# Reading an antibody interface on a DRTGG domain

An isoleucine on a helix of the DRTGG domain protein from Desulfococcus lay where the heavy-chain loops CDR-H2 and CDR-H3 of a designed antibody Fv met. Around it, the target offered further nonpolar side chains, an arginine and a glutamate, and loops bearing charges of both signs.

Target sequence: MKISRIQELLEARYLTGEAFQDRSIWSACGGELVAEILKSADKDCVLLTGLTTSEVVRLGIIAEVGCIVFVRGRRVDRGVIDAAAECRLPLLSTSLPLFVACGQLYMDGLRGFAESW

Starting antibody: VH: QVQLLESGGKLVKPGGSLRLSCAASGFTSSKYALIWIRQAPGKGLEWISYIGSRRDGKIYADSLMGRFTISRDNAKNSLYLQMNSLRTEDTAVYYCARLERTRTPDISKPLIIDHWGQGTLVTVSS VL: DIVMTQSPLSLPVTPGEPASISCRSSQSYDYDDLYNNPEWYLQKPGQSPQLLIYLVSNRFSGVPDRFSGSGSGTDFTLKISRVEAEDAGVYYCMQVYLGIMTFGGGTKVEIK

Predicted structure:
Amino acid sequence: MKISRIQELLEARYLTGEAFQDRSIWSACGGELVAEILKSADKDCVLLTGLTTSEVVRLGIIAEVGCIVFVRGRRVDRGVIDAAAECRLPLLSTSLPLFVACGQLYMDGLRGFAESW
Amino acid sequence: QVQLLESGGKLVKPGGSLRLSCAASGFTSSKYALIWIRQAPGKGLEWISYIGSRRDGKIYADSLMGRFTISRDNAKNSLYLQMNSLRTEDTAVYYCARLERTRTPDISKPLIIDHWGQGTLVTVSS
Amino acid sequence: DIVMTQSPLSLPVTPGEPASISCRSSQSYDYDDLYNNPEWYLQKPGQSPQLLIYLVSNRFSGVPDRFSGSGSGTDFTLKISRVEAEDAGVYYCMQVYLGIMTFGGGTKVEIK
Repeated sequence: MKISRIQELLEARYLTGEAFQDRSIWSACGGELVAEILKSADKDCVLLTGLTTSEVVRLGIIAEVGCIVFVRGRRVDRGVIDAAAECRLPLLSTSLPLFVACGQLYMDGLRGFAESW
Repeated sequence: QVQLLESGGKLVKPGGSLRLSCAASGFTSSKYALIWIRQAPGKGLEWISYIGSRRDGKIYADSLMGRFTISRDNAKNSLYLQMNSLRTEDTAVYYCARLERTRTPDISKPLIIDHWGQGTLVTVSS
Repeated sequence: DIVMTQSPLSLPVTPGEPASISCRSSQSYDYDDLYNNPEWYLQKPGQSPQLLIYLVSNRFSGVPDRFSGSGSGTDFTLKISRVEAEDAGVYYCMQVYLGIMTFGGGTKVEIK
């Protein structure tokens, strides 16, 4: 699934990284707890979260996620956006709640990495 | 055999700039995250920066205050550290190192420093 | 943000005797003990550091079984059951959190 398809399904807007809209996403991870996200996130996943702190960007960098989608239209500080842009990590924002956003992607065929075990 | 070789350390005046290089061999560097660590004379180890294997994800120690930039050239199997606005407290041996994720029974993915370079000395002095 | 405190700072040891090094983290993160689990590194005189222990107690490849790690929460220990001359150097604990690495101040082990 391309980031551009994720953007369309979630009616999301790019905070940064629109140039990478053709990047392929192979799995999804939704979560609000850093420790649980770190266990579940995998390379080239979409991370859906309500967490908007700089820790989320560092998490995305370490896990090598494909992009991050911030849910519920939460405000994201310029510093967080700039850090992700420097690292070529796309950030998107959707007004959808976490469960609904995850559900939209799941219904379009995306699965969690840990669901294979 | 995995090897990391730093170069470019020299004497520089305060306020100056310097670029360090690290040549990787014996492995495909584009599969690994790489880091810089420094050690001031007679002092302990201090982590400086991290660069991810693929999308050039970068993390810096807060103490650097944006003065240093990590980069890599995967075609040349090389890691770089651009150091600007150098201060006397930046005097140290600079190591490049390789990060690996260990395989464990846990789903946790710890990062270890499994190979270190020999280091290159940067001296910042009037 | 995190401080890793090692003790003792210096540890003279007679060959064949045991040695024990403490490491304490200033914080325990609420997420999972695995994030707070330190690694141990040895820097022999004139050499670059080398990994000994990861995930509290796992020996890295090629590390002799006289090295062992233990601990939980914020308190961790490296033990050497019978110190050999080649074990001289400075021992560092290190914690990784979201790519940020924090080393302890080091413990210098000297062979008498």

Nothing here was measured, and all structures and binding effects are computational predictions. Numbering runs sequentially along each chain. Each variant was built on, and compared with, the best design so far, called the reference.

## The target's helices and the loops facing them

The first variant carried heavy-chain Ile59→Glu, and the predicted verdict was a large loss. In CDR-H2, the isoleucine had rested against target Arg58, Ile61 and Ile62, the last being the isoleucine where the loops met. The glutamate variant could not be placed reliably on the target. Pairing an acid with that arginine might look attractive, but burying a charge beside isoleucines probably cost too much.

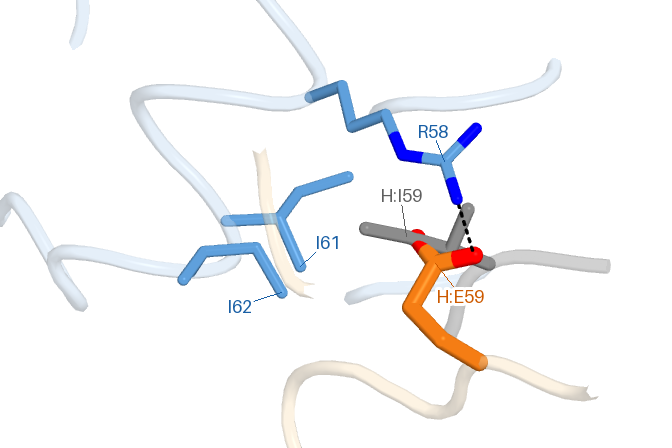
Heavy-chain Ile59→Glu near target Arg58, Ile61 and Ile62, with the old side chain gray, the new one orange and target residues blue. In every panel, a dashed line is a polar contact in that particular model; the discussion ignores those that don't recur across predictions.

With heavy-chain Tyr50→Leu, the antibody was predicted to bind less tightly. This CDR-H2 tyrosine had covered target Ile61 and Ile62, whereas leucine kept no consistent contact. Being nonpolar was apparently insufficient without the reach and broad face of the ring.

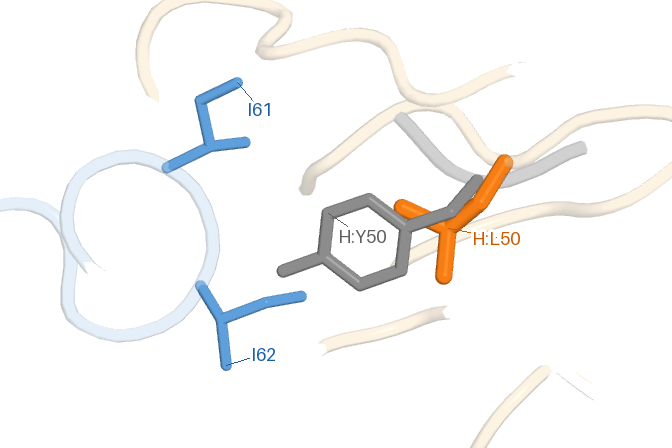
Heavy-chain Tyr50→Leu beside target Ile61 and Ile62.

Introducing light-chain Tyr35→Arg brought no real shift in computed binding. The CDR-L1 tyrosine had leaned on target Leu38, and arginine found no lasting partner. Elsewhere, heavy-chain Arg54 and Ile107 gained packing against target Glu64 and Ala63, respectively, perhaps offsetting the loss. The starting design remained the reference.

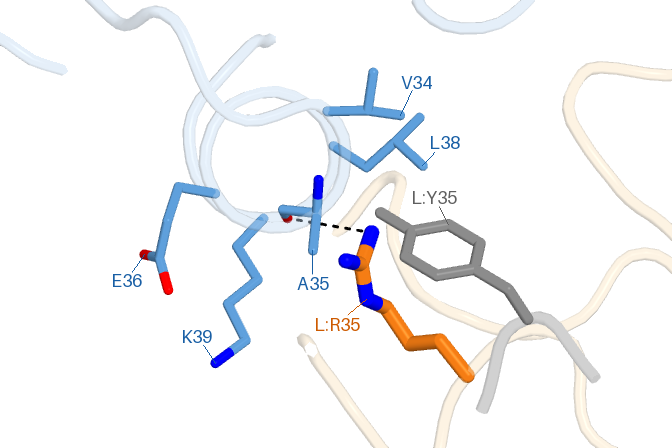
Light-chain Tyr35→Arg with target Val34, Ala35, Glu36, Leu38 and Lys39.

Heavy-chain Leu111→His / light-chain Asp33→Gly gave what was predicted to be a better binder than the reference. The CDR-H3 leucine had touched target Ile62, but histidine held no steady contact, and neither aspartate nor glycine held one from CDR-L1. Heavy-chain Arg54 gained packing and a backbone hydrogen bond with target Glu64, while light-chain Leu98 left target Val34. The benefit may have been indirect, and it could not be assigned to either mutation alone. Both entered the reference.

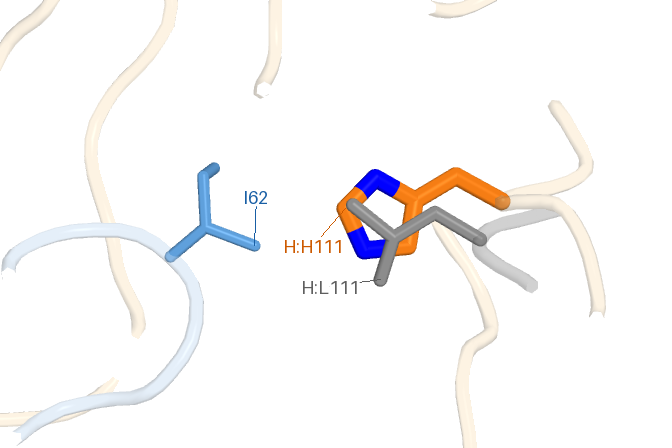
Heavy-chain Leu111→His beside target Ile62.

The modelled outcome of light-chain Ile100→Arg was a less stable complex. The CDR-L3 isoleucine had lain against target Arg58, whose long hydrocarbon stem can suit a nonpolar neighbor. Arginine preserved the packing but brought positive charges together, and their repulsion was the likely penalty.

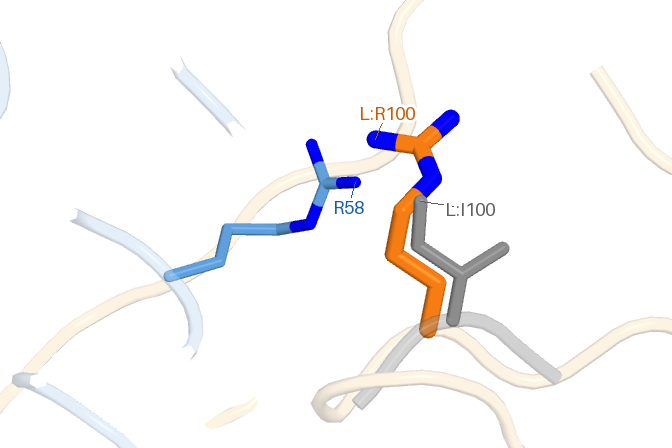
Light-chain Ile100→Arg beside target Arg58.

## CDR-H2 and the target's charged loops

For heavy-chain Arg55→Met, the computed verdict was a loss. Despite lying against the like-charged target Arg23, the arginine had made a salt bridge to target Asp44 and hydrogen bonds involving backbone atoms with target Val65 and Arg88. Methionine kept none of these, and heavy-chain Arg54 lost its backbone hydrogen bond to target Glu64. New light-chain packing on target Val34 and Arg58 apparently could not replace that polar network.

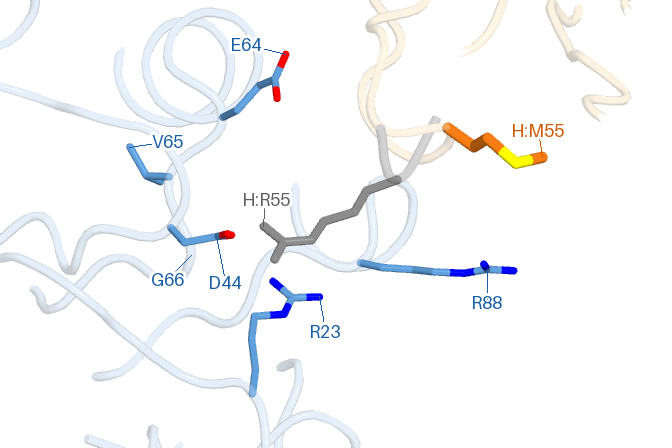
Heavy-chain Arg55→Met among target Arg23, Asp44, Val65 and Arg88.

With heavy-chain Arg54→Tyr, the antibody was expected to bind more tightly. Arginine had formed salt bridges with target Asp44 and Glu64, but it also sat close to the positive target Lys43. Tyrosine packed against these same residues without carrying a charge. Relief of repulsion and a broad aromatic surface plausibly outweighed the lost salt bridges, along with contacts lost elsewhere to target Arg88 and Glu55. This variant became the reference.

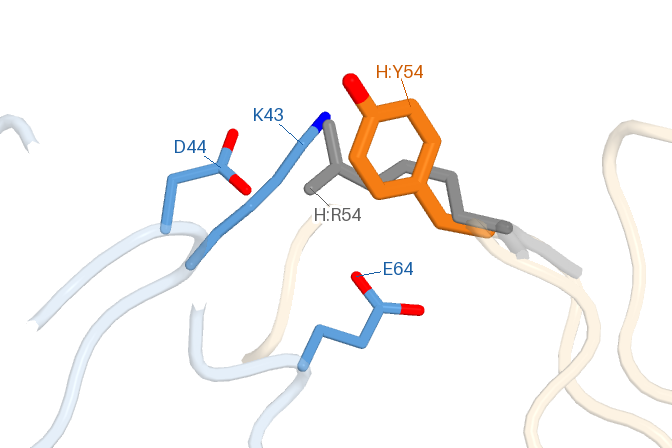
Heavy-chain Arg54→Tyr with target Lys43, Asp44 and Glu64.

## CDR-H2 and CDR-L3 around the isoleucine-bearing helix

Introducing heavy-chain Gly57→Phe produced a steep decline in predicted binding. Glycine had only grazed target Ile61 and Cys87, and no trustworthy arrangement of the complex emerged with phenylalanine. A glycine with little contact can still matter, and this one may have provided clearance or allowed a particular backbone turn.

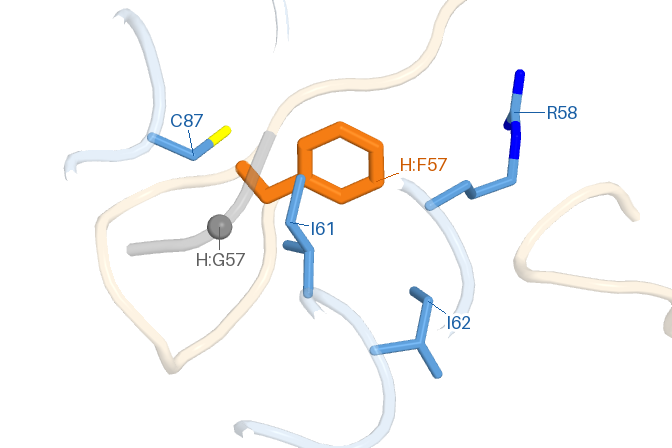
Heavy-chain Gly57→Phe near target Arg58, Ile61, Ile62 and Cys87.

Heavy-chain Ile59→Ala made a far poorer binder than the reference in the prediction. Packing across target Arg58, Ile61 and Ile62 dwindled to a faint touch on Ile62, and the antibody shifted on the target. New hydrogen bonds from heavy-chain Tyr54 and Arg55 did not rescue it. Taken with the glutamate variant, this suggested that the position needed nonpolar bulk, since adding a charge and shortening the side chain were both costly.

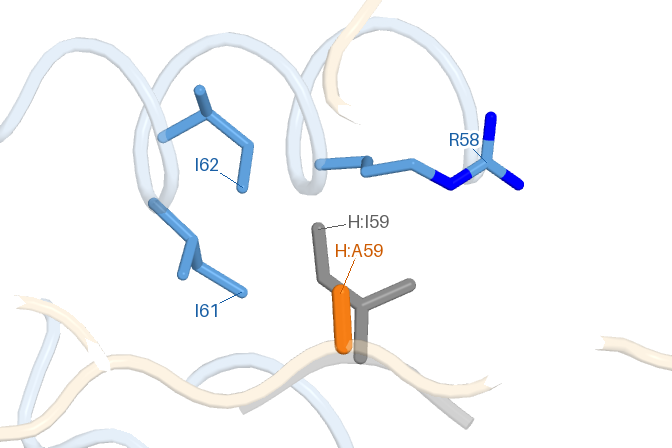
Heavy-chain Ile59→Ala facing target Arg58, Ile61 and Ile62.

The computed outcome of light-chain Leu98→Tyr was a strongly destabilized complex. This CDR-L3 leucine had fitted against target Glu55, Arg58 and Leu59. Tyrosine kept the Glu55 contact and a backbone hydrogen bond to Arg58, and it reached target Val34, but it gave up packing on Arg58 and Leu59. The flat ring probably matched the helix less well than a branched side chain.

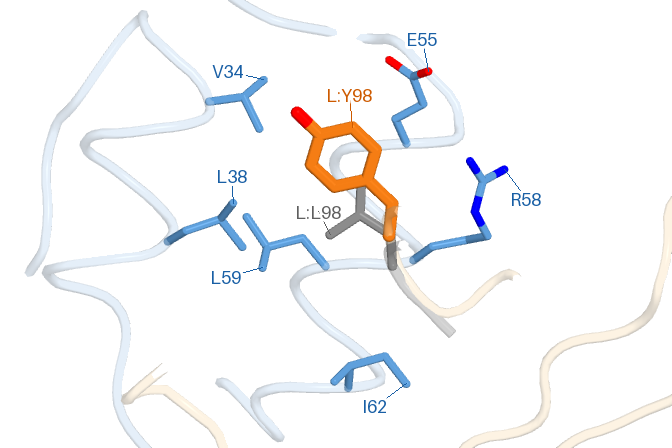
Light-chain Leu98→Tyr among target Val34, Glu55, Arg58 and Leu59.

Heavy-chain Gly57→Trp was assessed next, and the predicted verdict was a loss. Where glycine had hardly met the target, tryptophan lay against target Gly60, Ile61, Cys87 and Leu89 and hydrogen-bonded to the Cys87 backbone. The added contact may have come at the price of strain in the loop. Size alone could not explain the results, because the smaller phenylalanine had fared worse.

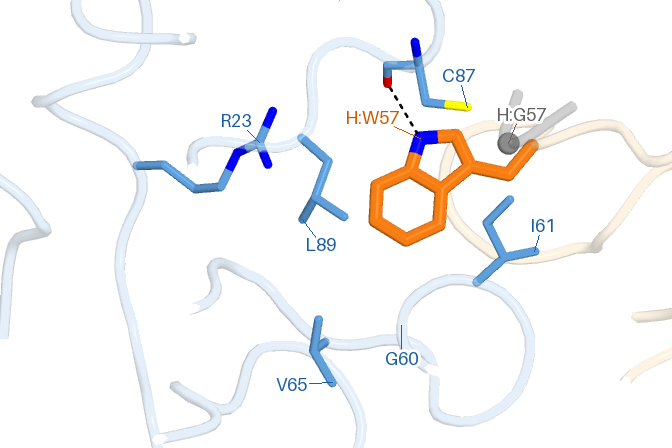
Heavy-chain Gly57→Trp with target Gly60, Ile61, Cys87 and Leu89.

With heavy-chain Lys58→Trp, the modelled antibody bound less tightly. Lysine had brushed target Ile61, Glu86 and Cys87, while tryptophan pressed more fully on Glu86 and Cys87. Heavy-chain Arg55 also regained its backbone hydrogen bond to target Arg88. These contacts did not explain the decline, although removing a positive charge near a glutamate may have contributed.

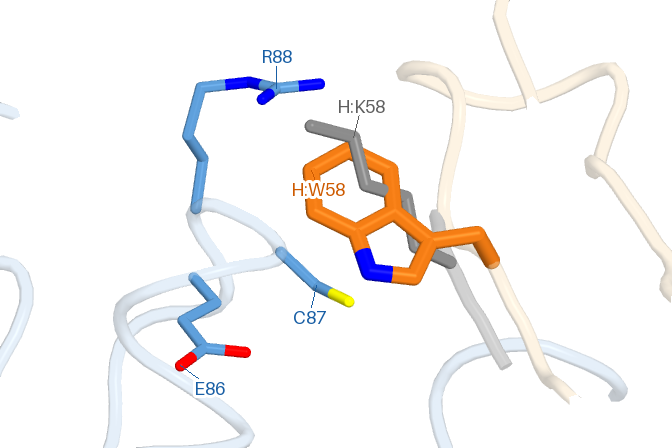
Heavy-chain Lys58→Trp beside target Glu86, Cys87 and Arg88.

Introducing heavy-chain Arg55→Lys / light-chain Tyr31→Arg left predicted binding about where it was. Lysine stayed against target Arg23 but lacked the salt bridge to target Asp44. In CDR-L1, the tyrosine had no stable contact in the reference, and arginine only skimmed target Leu33; light-chain Asp32 also came near the like-charged target Glu55. Compared with methionine, lysine hinted that positive charge at heavy-chain position 55 mattered more than the specific bridge, though the second mutation left this uncertain. Neither was kept.

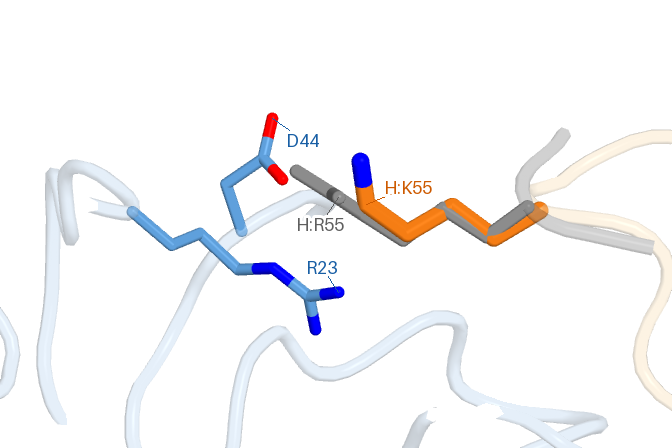
Heavy-chain Arg55→Lys with target Arg23 and Asp44.

Heavy-chain Lys58→Pro yielded a binder expected to be much poorer than the reference. Like tryptophan, proline turned a light touch on target Glu86 and Cys87 into packing, and it too removed the positive charge. Proline also restricts the backbone and lacks an amide hydrogen, which might account for the heavier penalty.

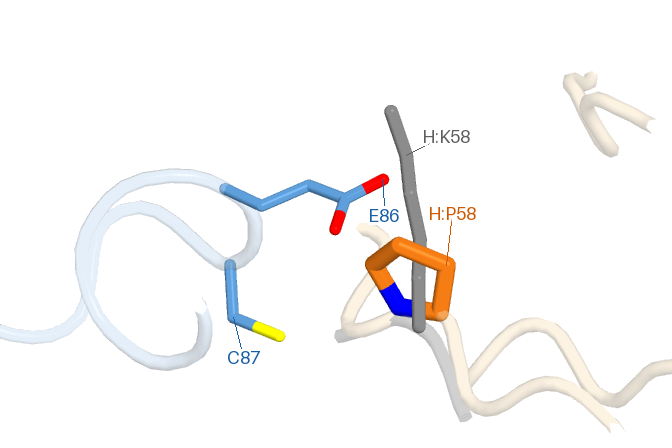
Heavy-chain Lys58→Pro beside target Glu86 and Cys87.

Light-chain Leu98→Trp greatly destabilized the predicted complex. Tryptophan retained leucine's contacts with target Glu55 and Leu59 and the backbone hydrogen bond to target Arg58, and it added target Val34. However, it no longer packed against Arg58, and the antibody moved. Both aromatic replacements had surrendered that same packing, suggesting a space shaped for a compact aliphatic side chain.

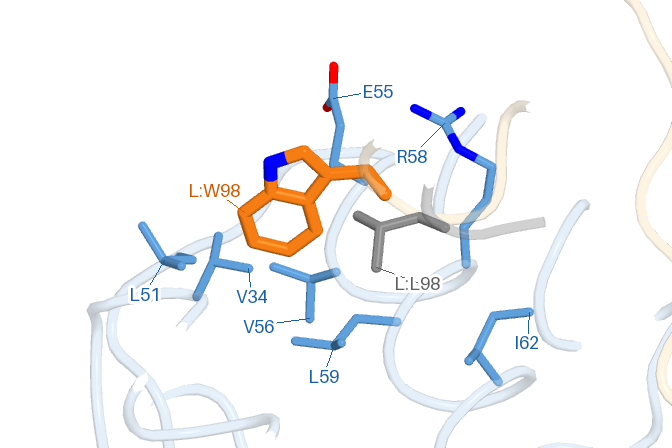
Light-chain Leu98→Trp among target Val34, Glu55, Arg58 and Leu59.

## The middle of CDR-H3

On heavy-chain Pro105→Asn, the computed verdict was neutral. Proline had sat against target Ala63, whereas asparagine made only glancing contact with target Phe113. Heavy-chain His111, which by now touched target Ile62 in the reference, lost that contact. Neither interaction seemed essential, and the reference stayed unchanged.

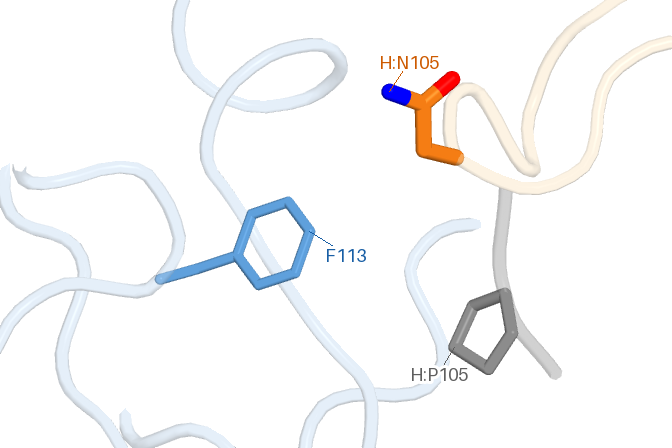
Heavy-chain Pro105→Asn near target Phe113, with the old binder superimposed on the new pose.

With heavy-chain Ile107→Gly, the antibody was predicted to bind more tightly. Isoleucine and glycine alike scarcely reached target Leu38 and Lys39, but the neighboring heavy-chain Asp106 now settled against Lys39. Glycine may have freed the loop to make that approach. The gain came even though heavy-chain His111 left target Ile62 and light-chain Asp32 approached the like charge of target Glu55. The mutation was carried forward.

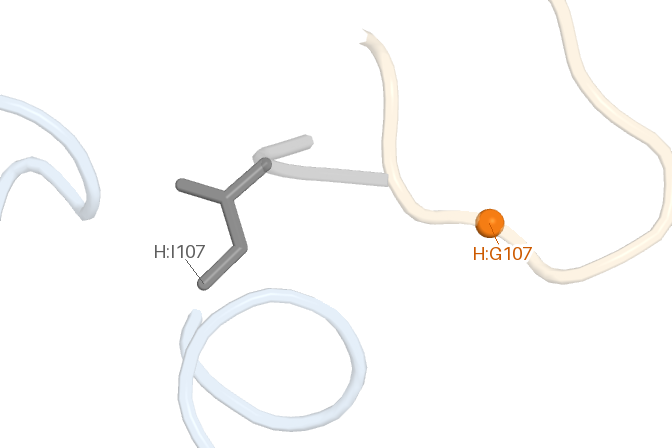
Heavy-chain Ile107→Gly, with the old binder superimposed on the new pose and no target residue close enough to draw.

## The interface as a whole

The best design combined heavy-chain Arg54→Tyr / Ile107→Gly / Leu111→His with light-chain Asp33→Gly. Its predicted binding was far better than that of the starting antibody, and its interface was modelled with confidence.

Final antibody: VH: QVQLLESGGKLVKPGGSLRLSCAASGFTSSKYALIWIRQAPGKGLEWISYIGSYRDGKIYADSLMGRFTISRDNAKNSLYLQMNSLRTEDTAVYYCARLERTRTPDGSKPHIIDHWGQGTLVTVSS VL: DIVMTQSPLSLPVTPGEPASISCRSSQSYDYDGLYNNPEWYLQKPGQSPQLLIYLVSNRFSGVPDRFSGSGSGTDFTLKISRVEAEDAGVYYCMQVYLGIMTFGGGTKVEIK

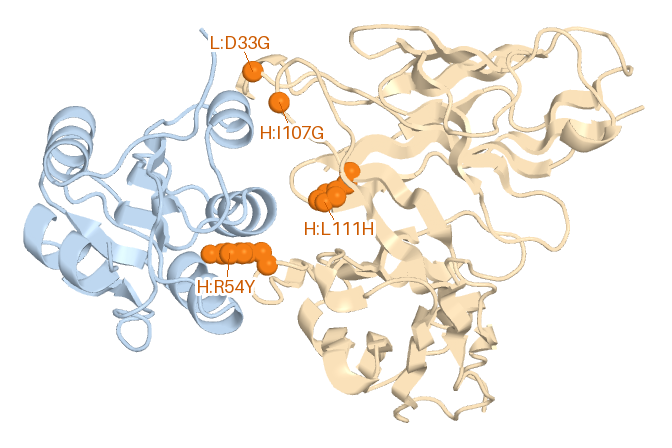
The final complex, with the target pale blue, the binder pale orange and side chains that differ from the start shown as orange spheres.

The predictions favored a close nonpolar fit along the target helix bearing Arg58, Leu59, Ile61 and Ile62. That meant a branched hydrophobic residue at heavy-chain 59, an aromatic ring at heavy-chain 50, a compact leucine at light-chain 98 and an uncharged isoleucine at light-chain 100. Hydrogen bonds from heavy-chain Arg101 to the target Ile62 backbone and from light-chain Tyr97 to target Glu55 accompanied this core, though neither position was varied.

Against the target's charged loops, the predictions preferred tyrosine at heavy-chain 54, where opposite target charges lay together, and probably a positive side chain at heavy-chain 55, near target Asp44. They also favored glycine at heavy-chain 57 and 107 and lysine at heavy-chain 58, despite little direct contact. Heavy-chain His111 and light-chain Gly33 were supported only as a pair.

The changes to avoid, by these predictions, were an acidic or very small residue at heavy-chain 59, a positive charge facing target Arg58, aromatic bulk at light-chain 98 or heavy-chain 57 and 58, and proline at heavy-chain 58.